Researcher: Which surface of the target, a bacterial thioredoxin, does this antibody Fv cover?

The target sequence: MAALEVDIDNFDTLVLGESHHRLVVLDISAQWCGPCNILEPIINSVSLEYDEKQFLLTKIEAEDENMKIAGRYGVRGFPTVIAFINGQEVDRFHSAQTANFVREFIDDNLDKNS

The starting Fv: VH: QVQLQESGPGLVKPSETLSLTCTVSGFSIGFHSLHWVRQAPGKGLEWLGVIRHGGRTEYNTPFTSRLTISVDTSKNQFSLKLSSVTAADTAVYYCARSPRGAFDHWGQGTLVTVSS VL: EIVLTQSPDFQSVTPKEKVTITCRASQSLMNALHWYQQKPDQSPKLLIKHVSTLQSGIPSRFSGSGSGTDFTLTINSLEAEDAATYYCQQSFSDPRTFGQGTKLEIK

Predicted structure:
């Protein structure tokens, strides 16, 4: 699945609210970010391995008003990827990571939500 | 406490099927990447394959025709079957998990000898 | 598949010395390179994950560094208990692969 794009206006509904129904992973990224460009195709491809009833991939571009979301979660560099369950952050990772890393990150957090 | 433990016969005859079970505890087996790795006596470590969330498997190229990895979630076990064994398959067999790429927990290993 | 070549294959070392083991990959790994210690008749033990992150419970004399294709495990003051075989391992892609191992012995 392609990442659902979100912004400051719909974050509470599409990320926090939705995380009461399935694992939600948020990719907090920025334009002109080399590691972000490396991660994006990887995380999008890995997400296709998952049933959308269990897992939702979301993405926010951290610019303009969306920087408030990065600030809210103490993001200090891009990309930062955060897993949410029941409206709460349960895990995160930073920077570009391999498909094996991303897959195993999602699986571990699906275990927490099961 | 995360734990993994291999079990199975220590002696297998040539041309038969090597069958091992790994029993796990401390985590839900159906949501993790679970691996088999072996080590021939005096040799290095060789990755055999993985079973992932959803039952998807990937096998190291030399083993694609002989290796089956499966999971039984009701018993918290996953297993290895290696068909048509020869003396070259004599090794210590380990099960392991990889939460973010690194094998952080390993079983104790079990020696399987292929001999007539 | 990705080939990992360790150097040296074998080293006889004196306690308290600094030991360096290298691992060279046939392609860039990003940070997906890990180090293990294995003593005779034991399972491998994770020392360092993702190039430089020390695993919980591992003594601080162990450290890792490197990037891309060239990675290094360092033991800053060797102790007798560090006599073992050391392996690097990549998780960048499947098949996962290991280096051929580096055996350290005490003089």
């Amino acid at each position: 699945m392609a990442a659902l794009e979100v912004d400051i206006d719909n974050f509470d509904t599409l990320v926090l609210g939705e995380s009461h129904h399935r694992l939600v992973v948020l990719d907090i990224s920025a334009q002109w970010c080399g590691p972000c460009n490396i991660l994006e195709p990887i995380i999008n491809s890995v997400s296709l391995e998952y049933d959308e009833k269990q897992f939702l991939l979301t993405k926010i571009e951290a610019e303009d008003e969306n920087m408030k979301i990065a600030g809210r979660y103490g993001v200090r560099g891009f990309p930062t990827v955060i897993a949410f369950i029941n409206g709460q952050e349960v895990d995160r990772f930073h920077s570009a990571q391999t498909a094996n890393f991303v897959r195993e990150f999602i699986d571990d957090n699906l275990d927490k939500n099961s | 406490q995360v734990q993994l433990q291999e079990s199975g016969p220590g002696l297998v005859k040539p041309s038969e099927t090597l069958s091992l079970t790994c029993t796990v505890s401390g985590f839900s087996i159906g949501f993790h990447s679970l691996h088999w790795v072996r080590q021939a006596p005096g040799k290095g470590l060789e990755w055999l394959g993985v079973i992932r969330h959803g039952g998807r498997t990937e096998y190291n190229t030399p083993f694609t025709s002989r290796l089956t990895i499966s999971v039984d979630t009701s018993k918290n076990q996953f297993s290895l079957k290696l068909s048509s064994v020869t003396a070259a398959d004599t090794a210590v067999y380990y099960c392991a998990r990889s939460p973010r790429g690194a094998f952080d927990h390993w079983g104790q290993g079990t020696l399987v000898t292929v001999s007539s | 598949e990705i080939v990992l070549t360790q150097s040296p294959d074998f080293q006889s070392v004196t306690p308290k010395e600094k030991v360096t083991i290298t691992c060279r990959a046939s392609q860039s790994l990003m940070n997906a390179l890990h180090w293990y210690q294995q003593k005779p008749d034991q399972s491998p033990k994770l020392l360092i994950k993702h190039v430089s992150t020390l695993q919980s419970g591992i003594p601080s004399r162990f450290s890792g560094s490197g990037s891309g294709t060239d990675f290094t495990l360092t033991i800053n003051s060797l102790e007798a208990e560090d006599a073992a075989t050391y392996y690097c391992q990549q998780s960048f892609s499947d098949p996962r692969t290991f280096g051929q191992g580096t055996k350290l012995e005490i003089k």

Modeller: Mainly the acid-rich C-terminal helix, along with the loop and strand leading into it. All structures and outcomes here are computed rather than measured, so real binding may differ. Numbering is sequential along each chain, not by an antibody scheme. Antibody residues are marked VH or VL, and the others belong to the target.

Researcher: With the starting design as the incumbent, what does VH Ser33→Gln in CDR-H1 do?

Modeller: It is predicted to diminish binding greatly. The serine sits against target Glu104 and hydrogen-bonds to it, while the mutant has no reliable bound model. Glutamine can also form hydrogen bonds, so its extra length is the likelier problem.

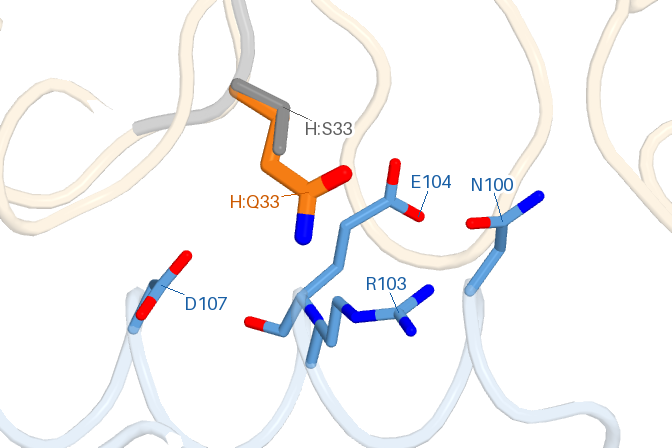
VH Ser33→Gln, with the old side chain gray, the new one orange, and target Asn100, Arg103, Glu104 and Asp107 blue. Here and below, any dashes link polar atoms that lie close in one sampled model; the text follows the consensus of the predictions, so the two can differ.

Researcher: And VH Phe31→Leu, in the same loop?

Modeller: That mutant is predicted to bind far worse. The ring lies against Leu110, Asp111 and Ser114 at the target's C-terminal end. Leucine may cover that patch less well, though its placement is too uncertain to tell.

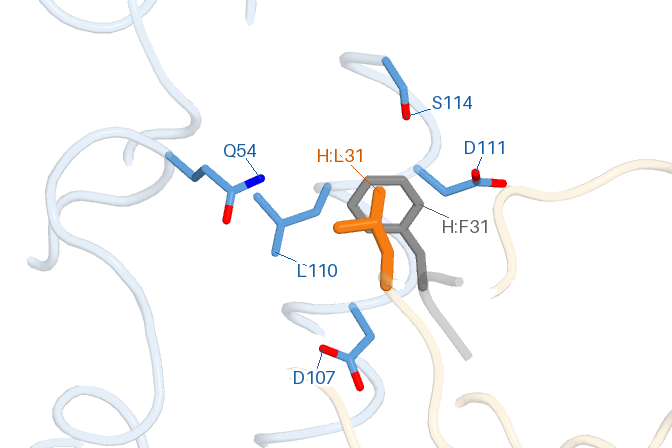
VH Phe31→Leu beside target Leu110, Asp111 and Ser114.

Researcher: What about VH Arg52→Tyr in CDR-H2?

Modeller: It is predicted to bind worse. The arginine hydrogen-bonds to target Asn100 and rests against Arg103, despite their like charges. Tyrosine keeps the Arg103 contact but loses the bond. VH Arg56 also lets go of Glu49, and VL Asp94 of Asn100. The lost polar contacts seem to outweigh any relief from repulsion.

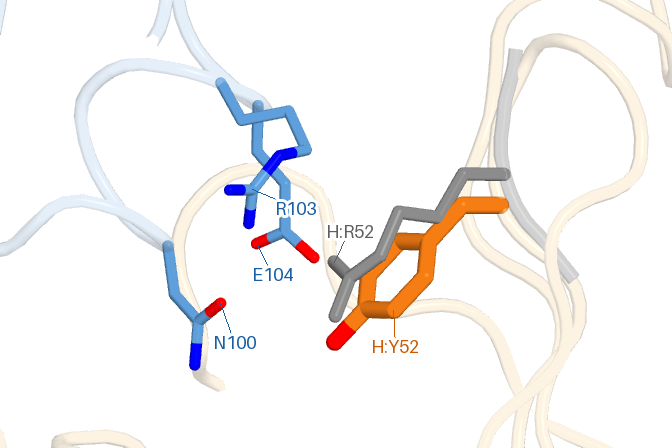
VH Arg52→Tyr with target Asn100, Arg103 and Glu104.

Researcher: How does VH Gly101→Met in CDR-H3 fare?

Modeller: Binding is predicted to diminish sharply. The glycine's backbone hydrogen-bonds to target Glu104, and with methionine no dependable complex emerges. A backbone so near the helix may leave little room for a side chain.

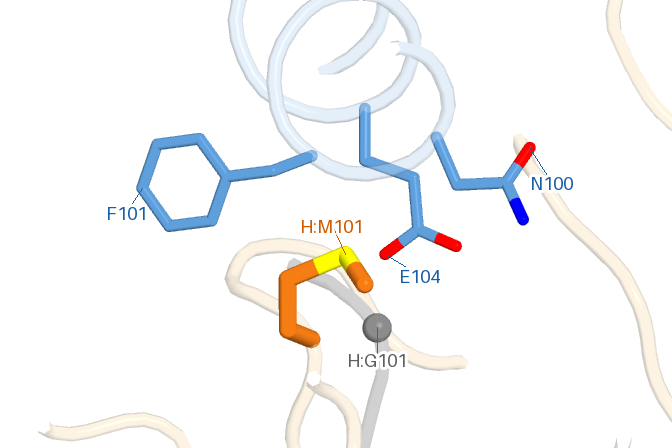
VH Gly101→Met with target Asn100, Phe101 and Glu104.

Researcher: And next door, VH Arg100→Leu?

Modeller: Far worse binding is predicted. The arginine forms a salt bridge with target Asp91 and lies against Phe101 and Phe105. The mutant cannot be placed with confidence, perhaps because leucine offers hydrophobic surface without the reach or charge.

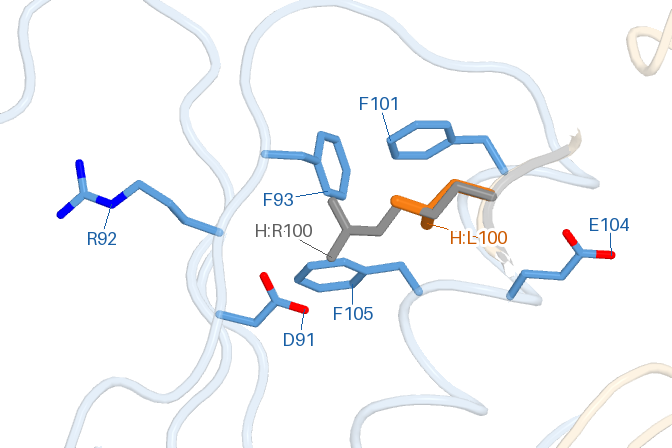
VH Arg100→Leu near target Asp91, Phe101 and Phe105.

Researcher: What happens with VH Phe31→Ile in CDR-H1?

Modeller: This edit is predicted to diminish binding. Isoleucine still touches target Leu110 and Asp111 but trades Ser114 for Asp107, and VH Ser33 switches its hydrogen bond from Glu104 to Asp107. Hydrophobicity alone apparently cannot replace the ring's shape, as leucine also suggests.

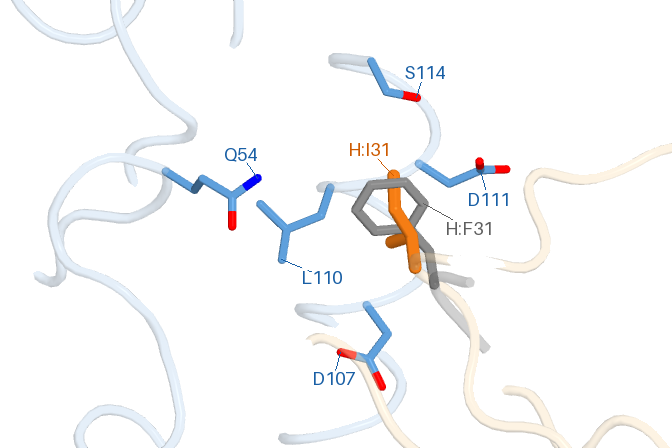
VH Phe31→Ile with target Asp107, Leu110, Asp111 and Ser114.

Researcher: On the other chain, what does VL Arg96→Tyr in CDR-L3 do?

Modeller: The mutant is predicted to bind much worse. The arginine leans on target Asn100 and forms a salt bridge with Glu104. Tyrosine yields no trustworthy complex, plausibly because it cannot supply that charge pairing.

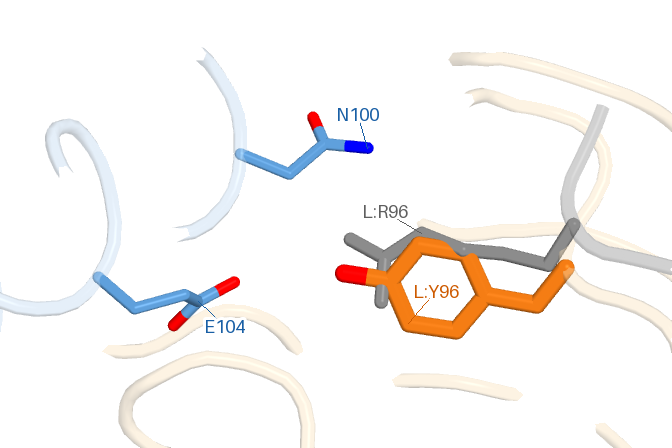
VL Arg96→Tyr beside target Asn100 and Glu104.

Researcher: And VH Ser98→Arg in CDR-H3?

Modeller: It is predicted to diminish binding severely. The serine hydrogen-bonds to target Glu104, while the mutant's contacts are uncertain. A positive charge suits glutamate in principle, but arginine is probably too large to stand in for this small hydroxyl.

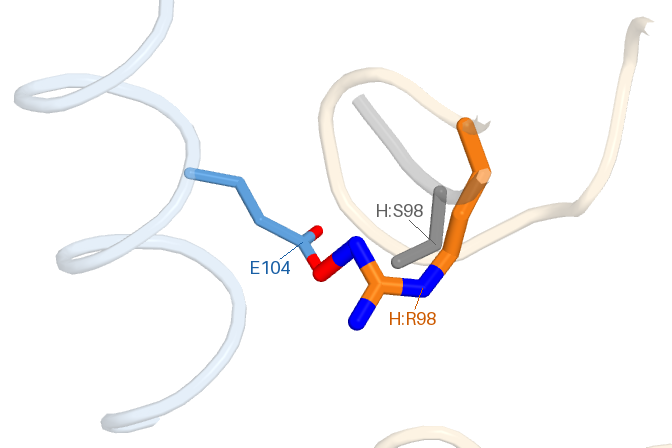
VH Ser98→Arg with target Glu104.

Researcher: What about VH Ile29→Lys in CDR-H1?

Modeller: It is predicted to boost binding, and this mutant becomes the incumbent. Neither residue touches the target consistently in this comparison. Elsewhere, VH Arg52 gains a salt bridge with Asp107, VH Phe31 leaves Leu110 and Ser114, and VH Ser33 loses its close fit against Glu104. The benefit may be indirect, through a shifted loop or added positive charge near an acidic surface.

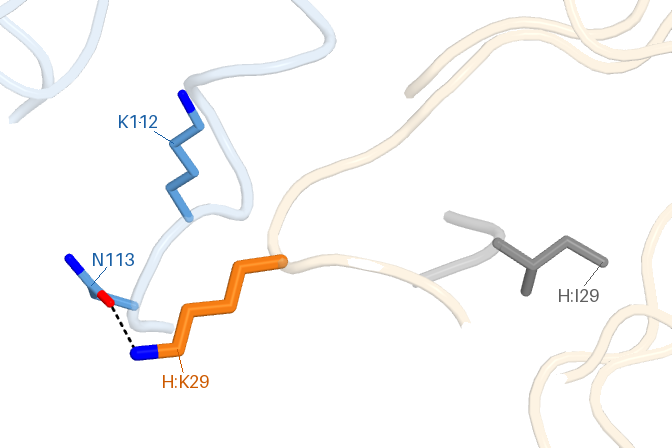
VH Ile29→Lys near target Lys112 and Asn113, with the old binder laid onto the new pose.

Researcher: With VH Lys29 carried forward, how does VL Asn31→Tyr in CDR-L1 fare?

Modeller: Worse binding is predicted. Asparagine hydrogen-bonds to Gln97 in the target's loop, whereas tyrosine finds no lasting partner. The VH Arg52 bridge to Asp107 and the VL Met30 contact with Thr98 also go. The short amide seems better matched to this loop.

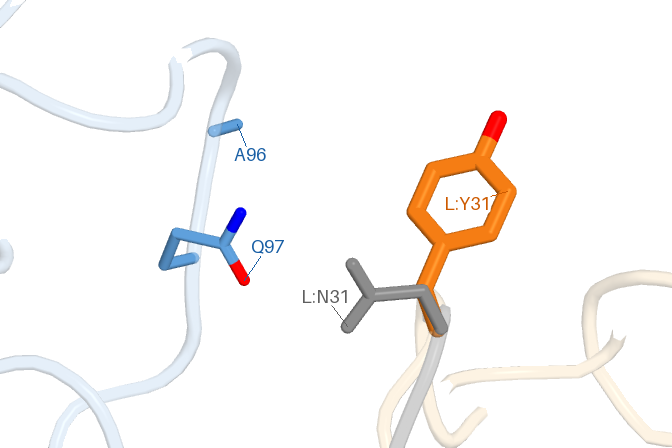
VL Asn31→Tyr beside target Ala96 and Gln97.

Researcher: And VH Phe31→Glu?

Modeller: That is predicted to diminish binding. In the incumbent the ring only grazes target Asp111, and so does glutamate, so contacts don't explain the result. A negative charge beside the helix's aspartates may be unfavorable.

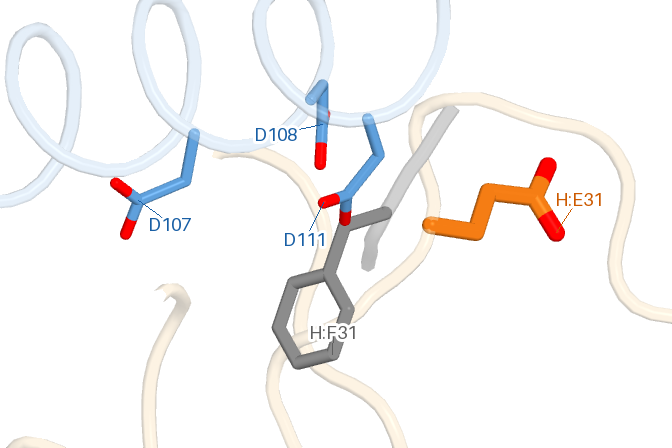
VH Phe31→Glu with target Asp107, Asp108 and Asp111.

Researcher: Back in CDR-H2, what does VH Arg52→Leu do?

Modeller: The mutant is predicted to bind worse. Here the arginine forms salt bridges with target Glu49 and Asp107, hydrogen-bonds to Tyr50 and rests against Arg103. Leucine retains only the Arg103 contact, and VH Arg56 now sits near that like charge. As with tyrosine, packing seems a poor substitute for arginine's polar bonds.

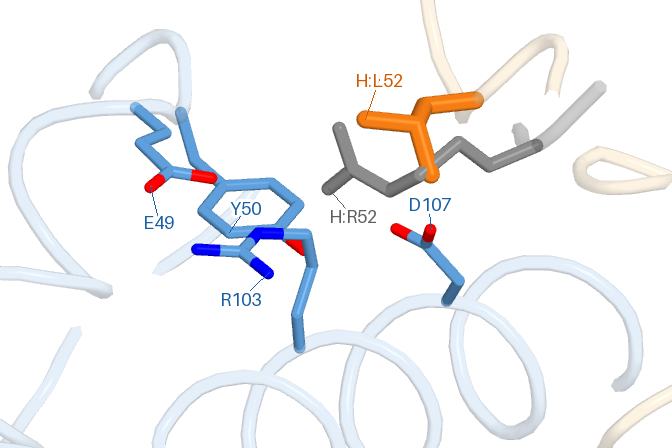
VH Arg52→Leu among target Glu49, Tyr50, Arg103 and Asp107.

Researcher: And VH Pro99→Lys in CDR-H3?

Modeller: This mutant is predicted to bind better and becomes the incumbent. Both residues merely brush target Glu104 and Asp108. VH His32 now settles against Asp107 and VH Ser33 against Glu104, although VH Arg52 loses its bridge to Asp107. Lysine may complement the nearby acids, or removing proline may let the loop adjust.

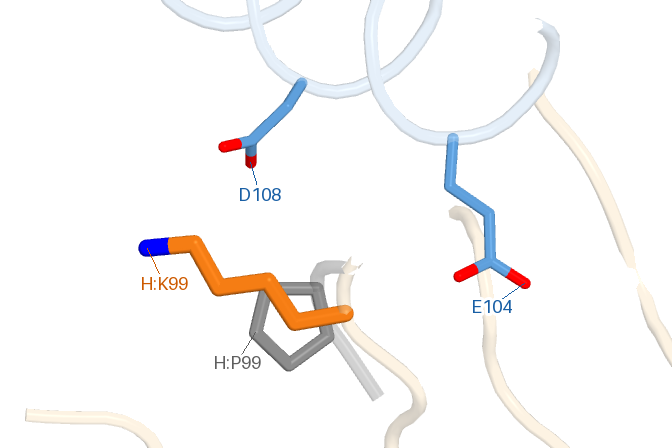
VH Pro99→Lys near target Glu104 and Asp108.

Researcher: With both new lysines kept, what about VH His32→Gly in CDR-H1?

Modeller: Predicted binding is about unchanged, so the incumbent stays. Histidine lies against target Asp107 and Asp108, while glycine only skims them and Asp111. VH Ser33 loses its fit against Glu104, but VH Arg52 gains bridges to Glu49 and Asp107 and a hydrogen bond to Tyr50. The gains and losses may cancel.

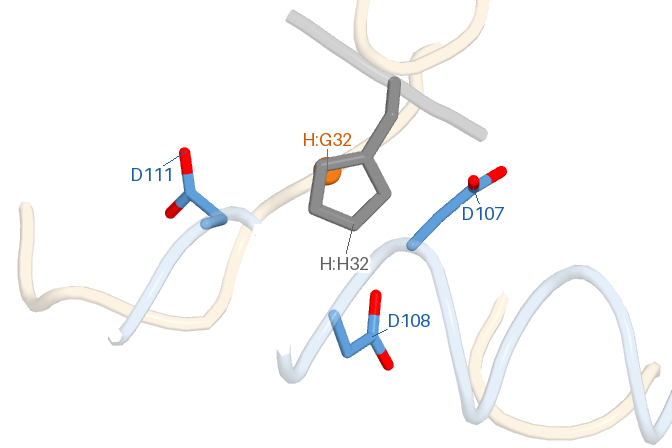
VH His32→Gly with target Asp107, Asp108 and Asp111.

Researcher: How does VH Gly101→His in CDR-H3 fare?

Modeller: It is predicted to bind far worse. Histidine keeps the backbone bond to target Glu104, adds a hydrogen bond to Thr98 and presses against Asn100 and Phe101, while VL Met30 loses Thr98. Those contacts don't account for so large a drop. Fitting in the ring may strain the interface.

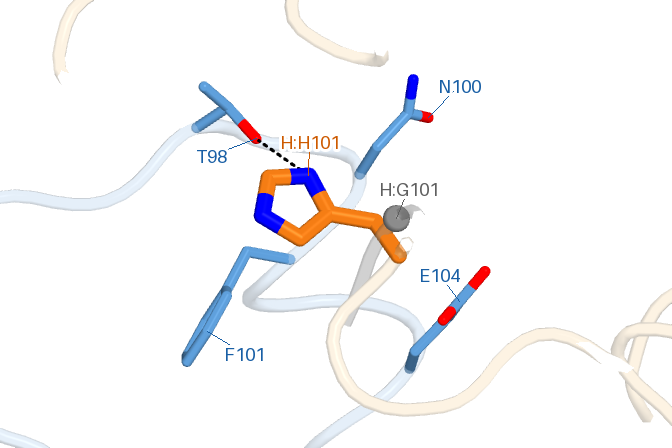
VH Gly101→His among target Thr98, Asn100, Phe101 and Glu104.

Researcher: What does VL Arg96→Lys in CDR-L3 do?

Modeller: The edit is predicted to diminish binding greatly. Lysine keeps the charge, yet loses the salt bridge to target Glu104 and scarcely reaches Asn100. VH Ser33 also loosens from Glu104, though VH His32 gains a hydrogen bond to Asp108. Together with the tyrosine mutant, this suggests the position needs arginine's reach and flat guanidinium group.

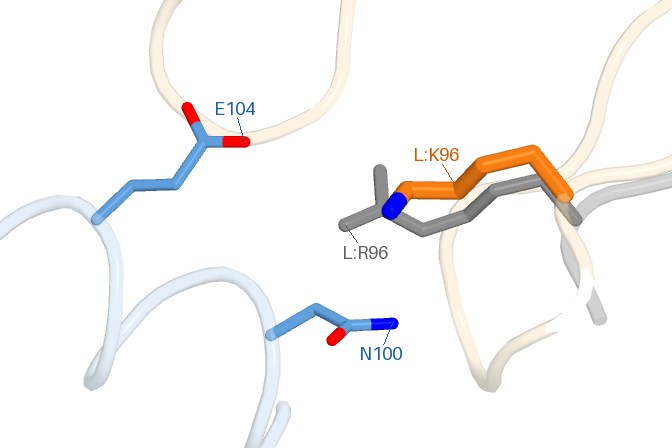
VL Arg96→Lys beside target Asn100 and Glu104.

Researcher: And VH Gly101→Arg?

Modeller: Much worse binding is predicted. No reliable complex shows whether the backbone bond to target Glu104 survives. Methionine, histidine and arginine differ in chemistry but all add bulk, which points to a lack of space.

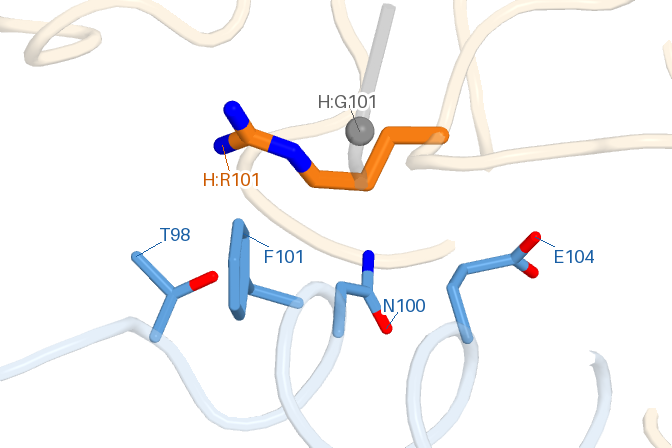
VH Gly101→Arg with target Thr98, Asn100, Phe101 and Glu104.

Researcher: Which design is best overall?

Modeller: The one carrying VH Ile29→Lys/Pro99→Lys. It is predicted to bind far better than the start, with a confidently modelled interface. In this final model VH Lys29 touches target Ser114 and hydrogen-bonds to its backbone, a contact not consistently seen when the edit first appears.

Its sequence: VH: QVQLQESGPGLVKPSETLSLTCTVSGFSKGFHSLHWVRQAPGKGLEWLGVIRHGGRTEYNTPFTSRLTISVDTSKNQFSLKLSSVTAADTAVYYCARSKRGAFDHWGQGTLVTVSS VL: EIVLTQSPDFQSVTPKEKVTITCRASQSLMNALHWYQQKPDQSPKLLIKHVSTLQSGIPSRFSGSGSGTDFTLTINSLEAEDAATYYCQQSFSDPRTFGQGTKLEIK

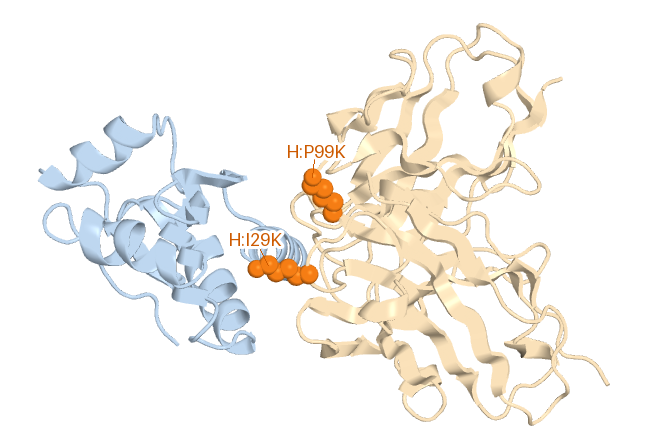
The whole final complex, with the target pale blue, the binder pale orange, and the side chains from VH Ile29→Lys/Pro99→Lys as orange spheres.

Researcher: So what does this target want from a binder?

Modeller: The predictions favor a close polar fit around target Glu104: small serines at VH 33 and 98, glycine at VH 101 and arginine at VL 96. They also favor VH Arg100 spanning Asp91 and Phe101, VH Arg52 for its polar bonds, and VL Asn31 facing Gln97. At VH 31 phenylalanine does better than leucine, isoleucine or glutamate, while VH 32 tolerates glycine. VL Met30 and VL Phe92 cover the target's loop, VL Ser91 and VL Asp94 bond to Asn100, and VH His53 meets Asp107 and Leu110, though no edit probes these positions.

The predicted gains come from lysines at VH 29 and 99, where the original residues make little or no contact with this acidic surface. The predictions argue against adding bulk at the small residues around Glu104, even positively charged bulk, against an acid at VH 31, and against replacing the arginines at VH 52, VH 100 or VL 96, the last even with lysine.